The starting design was a nanobody with no settled place on its target, an AraC-family multidrug resistance transcriptional activator from Enterobacterales. All structures and binding effects described here were predicted by computer, not measured at the bench.

Target sequence: MSDKFGEAVINDLKMWIERNLHMKLNINDVAAHSGYSKFYIQRLFRKVTGESIARHIRERKLEHARRDLESSNLSVLEIAHKYGFDTQQLFTRVFKKRFSIPPASYRQCHLKDIL

Starting nanobody: QVQLQESGGGLVQAGGSLRLSCAASGNTDGIYRMGWYRQAPGKERELVASIASGGRTKYADSVKGRFTISRDNAKNTVYLQMNSLKPEDTAVYYCAAVQYIESSSSGNVVNYTVYWGQGTQVTVSS

The predicted pose of the binder on its target:
């Protein structure tokens, strides 16, 4: 597959992922959408983007969750479910690892000025 | 405790550039935002730029497009690249780090602590 064709495939896949972050997205869902095998699409995605599909999905979910904490009244539990995390505890752990602060505390600190 | 070590200030002609550095040491767990504030004589301290642990940046309107905040791969040092400097940028520049502190006290469970550097003078001559 040429580099230009592979890039187009991955760009379309990233757009589809963005539209579907509210779903539980696993590799089977991604592969089915792409029309390629799980093995091939994962290799192609890493070649084009430099990261795994799973990491990309997690990163995008966490960024949208961060924005929801800033812009909505959704509870932490509701946000965790909105982005397909099995539990609030898992969401909180993953969020804290990425942003160094738990989701509830992030919301409170966002509402106040950083000194 | 967190200690902040600043460097890179000095005297520069208008139009010139400076790069400020701030290294955090000590118990840096939970630092979720670092940044630069400045204070000119007779004025209130103002945010210049900050960068979150996740990489999101914030800039004062007066420095957008001229200043760039960044974080190195070591995660405990932030830089402020200051280009196209103006006399109005003359100020003491303070590094700040905001640390999330978890405690069992209900009144302070979701509190944060702000650490400040000693400040470094930036002077931009006409």
């Amino acid at each position: 597959m040429s580099d230009k064709f592979g890039e187009a495939v991955i760009n379309d896949l990233k757009m589809w992922i963005e539209r579907n972050l509210h779903m539980k997205l696993n590799i089977n869902d991604v592969a089915a959408h792409s029309g390629y095998s799980k093995f091939y699409i994962q290799r192609l995605f890493r070649k084009v983007t430099g990261e795994s599909i799973a990491r990309h999905i997690r990163e995008r979910k966490l960024e949208h969750a961060r924005r929801d904490l800033e812009s909505s009244n959704l509870s932490v539990l509701e946000i965790a479910h909105k982005y397909g995390f099995d539990t609030q505890q898992l969401f909180t752990r993953v969020f804290k690892k990425r942003f160094s602060i738990p989701p509830a505390s992030y919301r409170q600190c966002h509402l106040k000025d950083i000194l | 405790q967190v200690q902040l070590q600043e460097s890179g200030g000095g005297l520069v002609q208008a139009g010139g550039s400076l790069r400020l550095s701030c290294a955090a040491s000590g118990n840096t767990d939970g630092i979720y935002r670092m940044g630069w504030y400045r204070q000119a004589p007779g004025k209130e301290r103002e945010l210049v730029a900050s960068i979150a642990s996740g990489g999101r940046t914030k800039y004062a309107d007066s420095v957008k497009g001229r200043f760039t905040i960044s974080r190195d791969n070591a995660k405990n040092t932030v830089y402020l690249q200051m280009n196209s400097l103006k006399p109005e940028d003359t100020a003491v520049y303070y590094c700040a780090a905001v640390q999330y502190i978890e405690s069992s006290s209900s009144g302070n469970v979701v509190n944060y602590t702000v650490y400040w550097g000693q400040g470094t003078q930036v002077t931009v001559s006409s």

Residues are numbered sequentially along each chain, not by an antibody scheme. Each round made substitutions in the baseline, the best nanobody so far, and was judged against it.

Round 1 made A52→G + R56→S in the CDR2 loop, and predicted affinity rose sharply. The nanobody now had a defined pose, in which G52 made no steady contact and S56 grazed target R66. Removing an arginine near another arginine may have relieved charge repulsion, or glycine may have let the loop settle differently. Both substitutions entered the baseline.

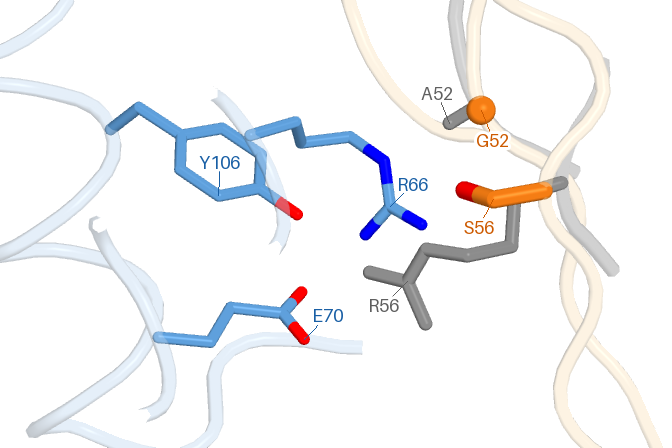
A52→G + R56→S near target R66, E70 and Y106, with old side chains gray, new ones orange and target residues blue. These views use one predicted model apiece and draw its polar contacts as dashes; some don't hold up in repeat predictions, and the text doesn't count them.

Round 2 tried Y112→F in CDR3, which left predicted binding essentially unchanged. The tyrosine had rested against target I114, while phenylalanine also reached target C109 and K112. The hydroxyl seemed dispensable, but the extra contacts brought no advantage, so Y112 stayed.

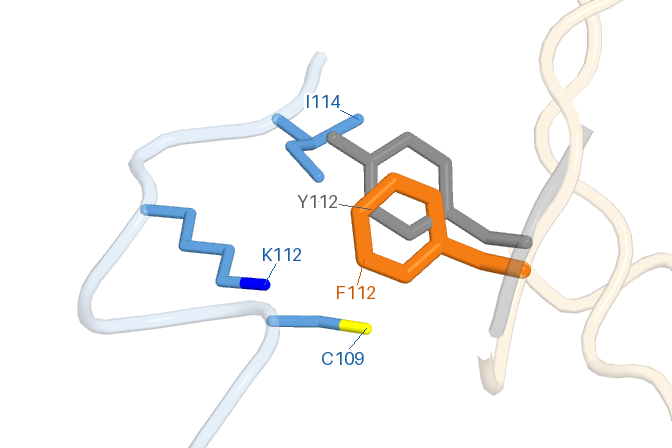
Y112→F beside target C109, K112 and I114.

In round 3, R33→L in CDR1 + K58→V in CDR2 was strongly disfavored by the calculation. Both original residues had hydrogen-bonded to the backbone of L115, the target's last residue, and K58 had formed a salt bridge with target D113. Leucine and valine side chains can do neither, which plausibly explains why no reliable pose remained. The pair was discarded.

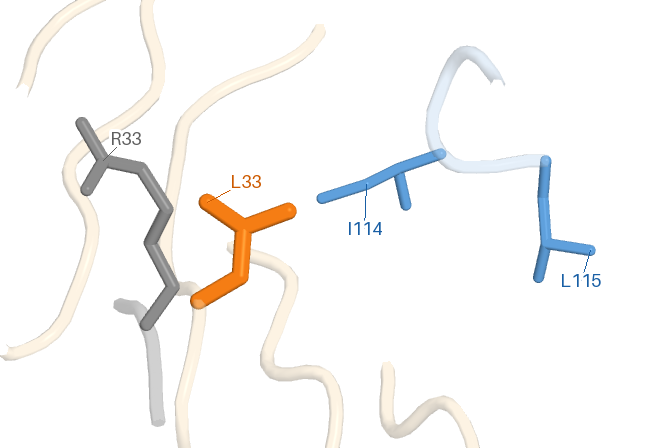
R33→L beside target I114 and L115.

Round 4 combined Y32→F in CDR1 + S53→A in CDR2 and was predicted to improve binding. F32 lay against target S100, I101 and C109, just as tyrosine had. A53 kept serine's contact with target F99 but gave up its hydrogen bond to target S100. Shedding hydroxyls may have suited this largely nonpolar patch, though neither substitution was tested alone. Both were carried forward.

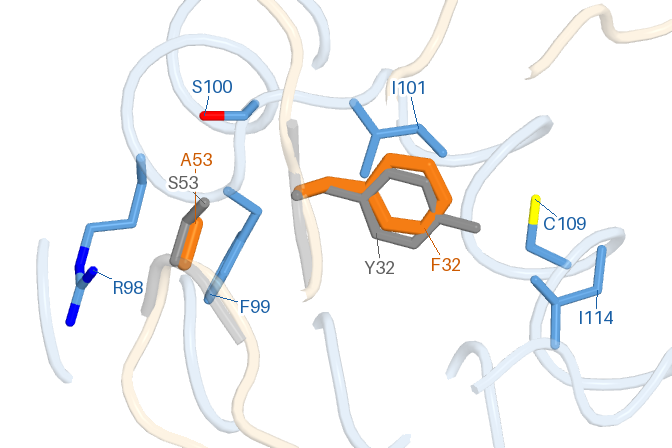
Y32→F + S53→A among target F99, S100, I101 and C109.

With I31→L in CDR1 + Y100→V in CDR3, round 5 saw predicted affinity fall steeply. The nanobody could no longer be placed with confidence. Its I31 had only brushed target S100, whereas its Y100 had covered target I101, P102 and S105. Trading that broad ring for a short, branched side chain seemed the likelier cause, although leucine could have contributed. Neither was kept.

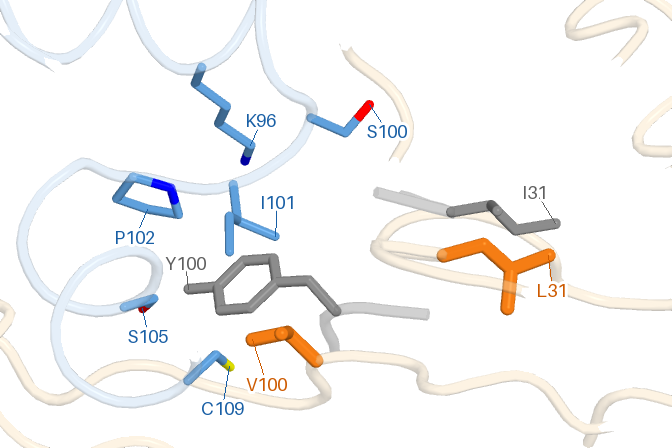
I31→L + Y100→V near target S100, I101, P102 and S105.

Round 6 introduced I31→N in CDR1 + G54→R in CDR2, giving what was expected to be a much weaker binder. Both original contacts had been light, I31 with target S100 and G54 with target R98 and F99, yet the pose became uncertain. A bulky, positive arginine may have fitted poorly beside target R98, or asparagine may have unsettled CDR1. The baseline stood.

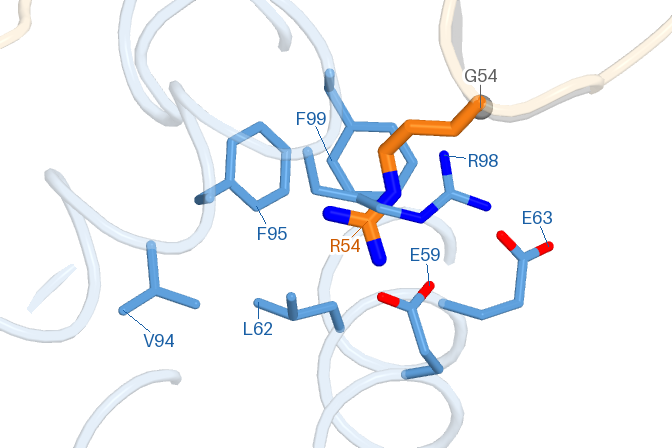
G54→R laid onto the earlier design's pose, near target E63, R98 and F99.

Round 7 paired I31→L + F32→L in CDR1 and was predicted to impair binding severely. No dependable pose emerged, and the pair was dropped. Leucine is hydrophobic but lacks the flat face that F32 had presented to target S100, I101 and C109. However, I31→L had also been part of round 5, so the loss could not be assigned to the ring alone.

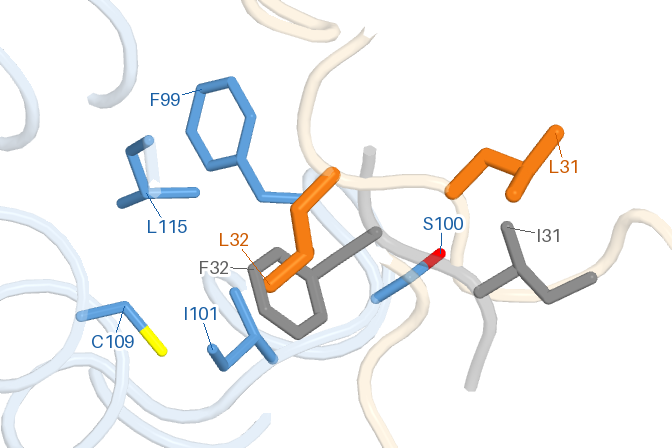
I31→L + F32→L near target S100, I101 and C109.

Round 8 made the single substitution V98→A in CDR3, and the calculation favored it. Valine had pressed against target I114 and L115. Alanine only skimmed them, while the nanobody's framework residue L47 gained contact with L115. The smaller side chain probably let the target's tail settle against the framework, showing how less contact at one position can help elsewhere. A98 joined the baseline.

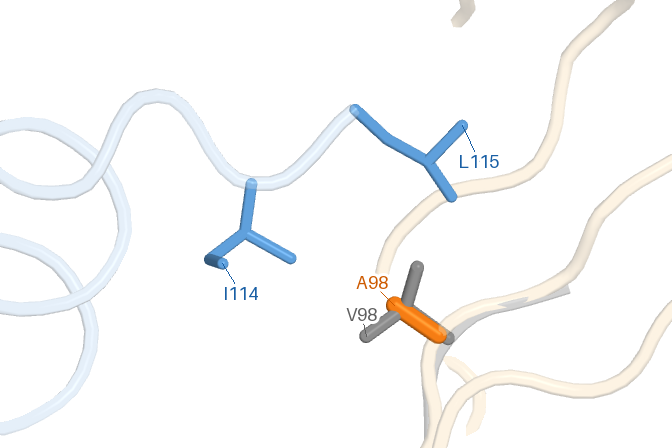
V98→A beside target I114 and L115.

Round 9 tested F32→W in CDR1 + A53→P in CDR2, and predicted affinity held about level. Both kept the earlier contacts, with tryptophan adding target I114 and proline adding target Y106. Nanobody K58 and Y100 also gained packing against target L115 and K96, respectively. In exchange, nanobody L47 and S50 stopped packing against L115, and G54 lost a backbone hydrogen bond to target R98. Gains and losses apparently cancelled, and the baseline was retained.

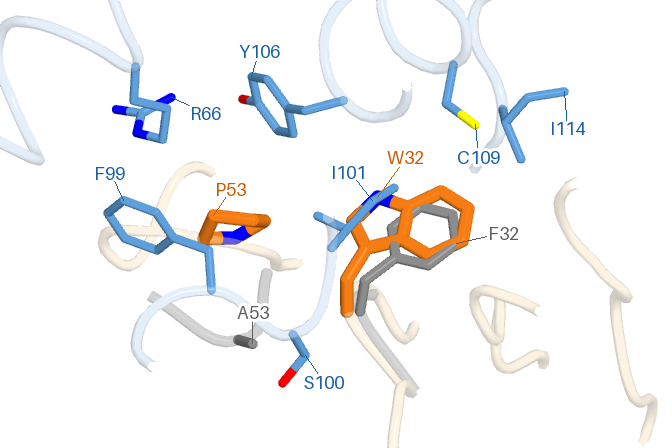
F32→W + A53→P among target F99, I101, Y106, C109 and I114.

In round 10, G30→Y in CDR1 + S56→E in CDR2 raised predicted affinity. Glycine had scarcely reached target S100, whereas tyrosine lay against both S100 and K96. Serine's glancing contacts with target R66 and Y106 gave way to glutamate packed against R66. Opposite charges may have helped there, although no salt bridge appeared. Either substitution could have supplied the gain, and both were adopted.

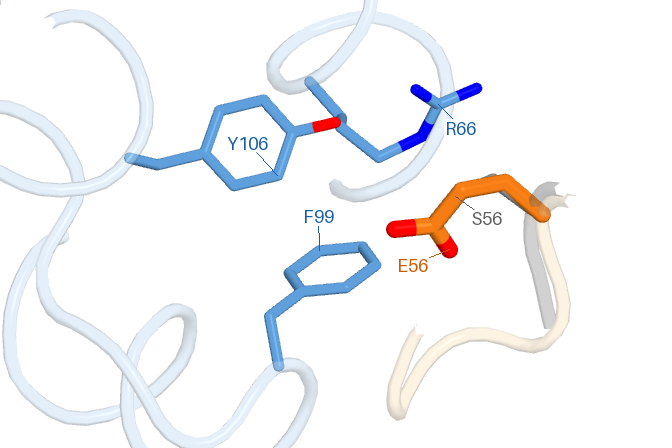
S56→E near target R66, F99 and Y106.

Round 11 tried R33→I in CDR1 + A98→K in CDR3, which the calculation heavily disfavored. The new lysine touched target I114 and hydrogen-bonded to its backbone, but isoleucine made no lasting contact. The hydrogen bonds from nanobody R33, S50 and K58 to target L115 all disappeared. The new bond apparently could not replace that network, and the variant was set aside.

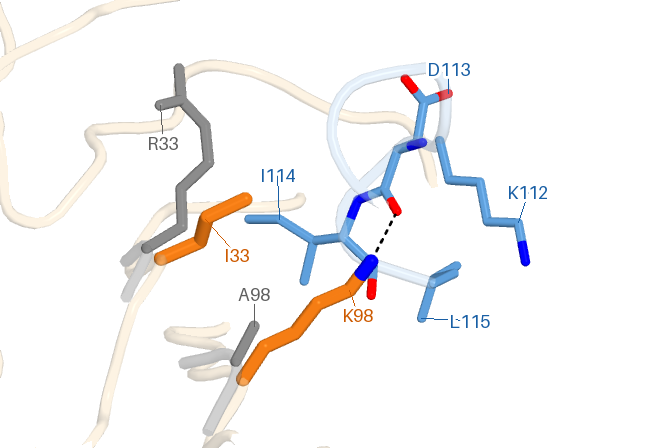
R33→I + A98→K beside target K112, D113, I114 and L115.

After A53→E + G54→M in CDR2, round 12 showed a large fall in predicted affinity. Glutamate kept the contact with target F99 and added packing and a hydrogen bond with target S100. Methionine reached target E63, R66, R98 and F99, but glycine's backbone hydrogen bond to R98 was gone. As in round 6, a large side chain at position 54 may have distorted the loop, though the partner substitution clouded that reading. Neither was adopted.

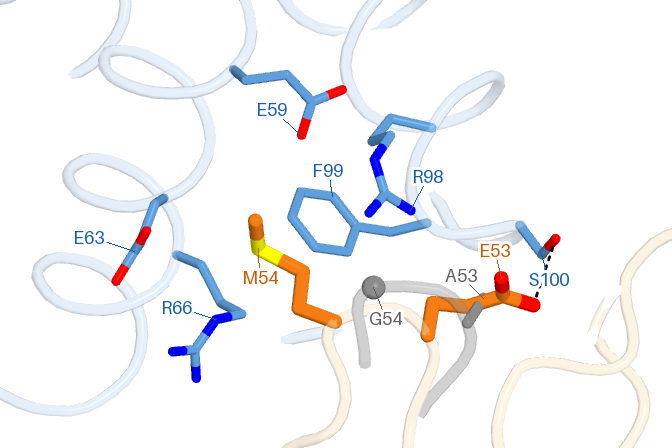
A53→E + G54→M among target E63, R66, R98, F99 and S100.

Round 13 made K58→H alone in CDR2 and was predicted to impair binding. Lysine's salt bridge to target D113 and hydrogen bond to the target's L115 backbone vanished, with no steady contact in their place. Histidine is shorter and mostly uncharged at neutral pH, so it probably lacked both the reach and the charge. K58 remained.

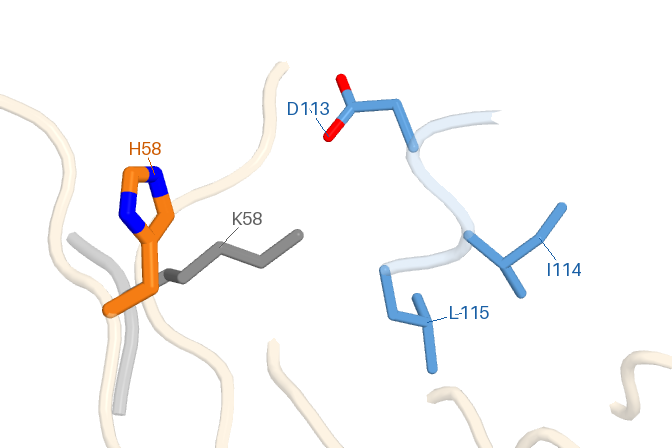
K58→H beside target D113, I114 and L115.

Round 14 brought Y30→F in CDR1 + A96→P in CDR3, with no appreciable change in predicted affinity. Phenylalanine met target K96 and S100 as tyrosine had, suggesting that the ring mattered more than the hydroxyl. Proline sat more closely against target L115 than alanine had, but nanobody S50 lost its packing there. The baseline was unchanged.

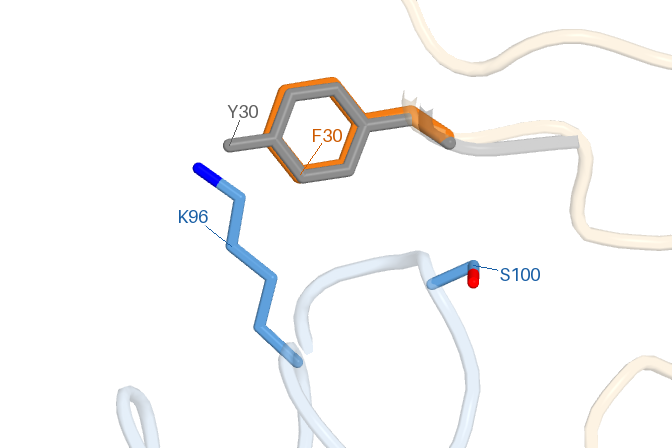
Y30→F beside target K96 and S100.

In round 15, F32→V in CDR1 + S50→R in CDR2 was expected to give a far weaker binder. It had no trustworthy pose and was not kept. Valine removed the ring that had covered target S100, I101 and C109, while arginine replaced a small residue that had touched target L115 and hydrogen-bonded to its backbone. Lost packing, crowding of the tail, or both could have been responsible.

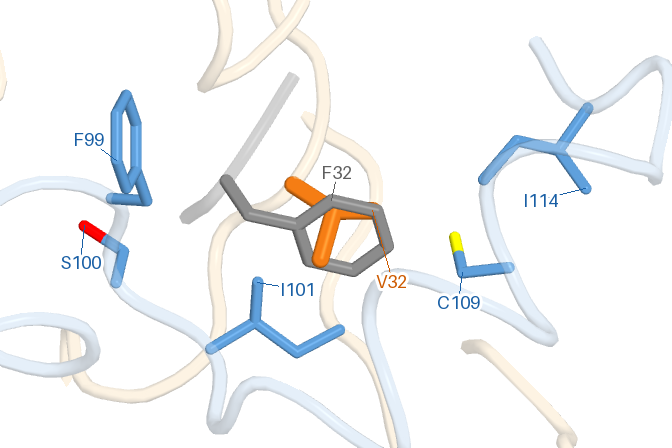
F32→V near target S100, I101 and C109.

Round 16 combined K58→F in CDR2 + E102→Q in CDR3, and predicted affinity fell. Phenylalanine leaned on target K112 but lost lysine's bonds to target D113 and L115. Glutamine only brushed target K96, with which glutamate had formed a salt bridge. Losing K58 had already been costly in round 13, so the share due to E102→Q remained unclear. The pair was rejected.

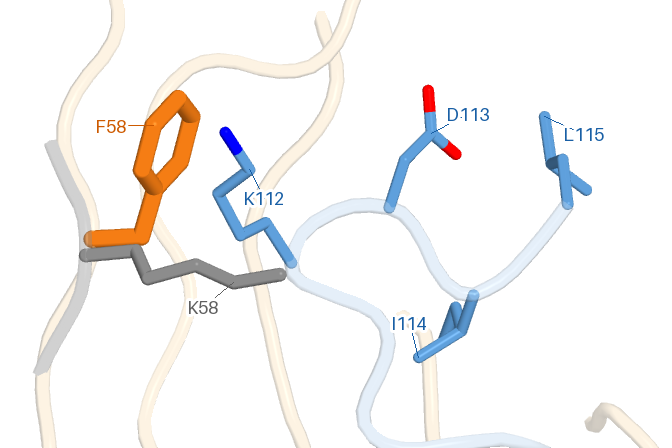
K58→F beside target K112, D113, I114 and L115.

The best design overall was the baseline reached in round 10, which differed from the start by G30→Y + Y32→F + A52→G + S53→A + R56→E + V98→A. It had a confidently modelled interface and was expected to be a far stronger binder than the starting nanobody.

Final nanobody: QVQLQESGGGLVQAGGSLRLSCAASGNTDYIFRMGWYRQAPGKERELVASIGAGGETKYADSVKGRFTISRDNAKNTVYLQMNSLKPEDTAVYYCAAAQYIESSSSGNVVNYTVYWGQGTQVTVSS

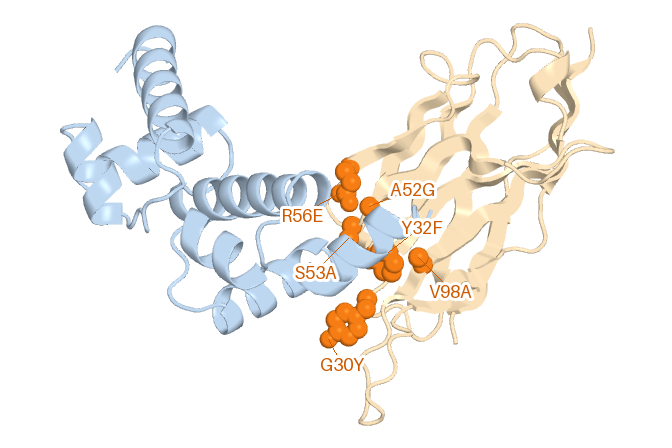
The whole final complex, with the target pale blue, the nanobody pale orange and side chains that differ from the start as orange spheres.

Taken together, the predictions favored a binder that held the target's C-terminal tail with polar bonds and left it room. Nanobody R33, S50 and K58 hydrogen-bonded to the backbone of target L115, and the long, positive K58 also paired with target D113. A small alanine at binder position 98 was preferred to valine, with framework Y37 and L47 cradling L115 and an aromatic residue at binder position 112 meeting target I114.

Beside the tail, the favored designs laid aromatic rings at binder positions 30, 32 and 100 over the target surface around S100, I101 and P102. They kept small residues at 53 and 54 next to target F99 and R98, and placed glutamates at 56 and 102 opposite target R66 and K96. These preferences were less certain because they came from paired substitutions.

The predictions argued against replacing binder K58 and, on paired evidence, against making position 33 hydrophobic, altering I31, exchanging the rings at 32 or 100 for aliphatic side chains, or putting bulky residues at 50 or 54. Extra contacts brought no predicted benefit when they came at the expense of the bonds and packing around the target's tail.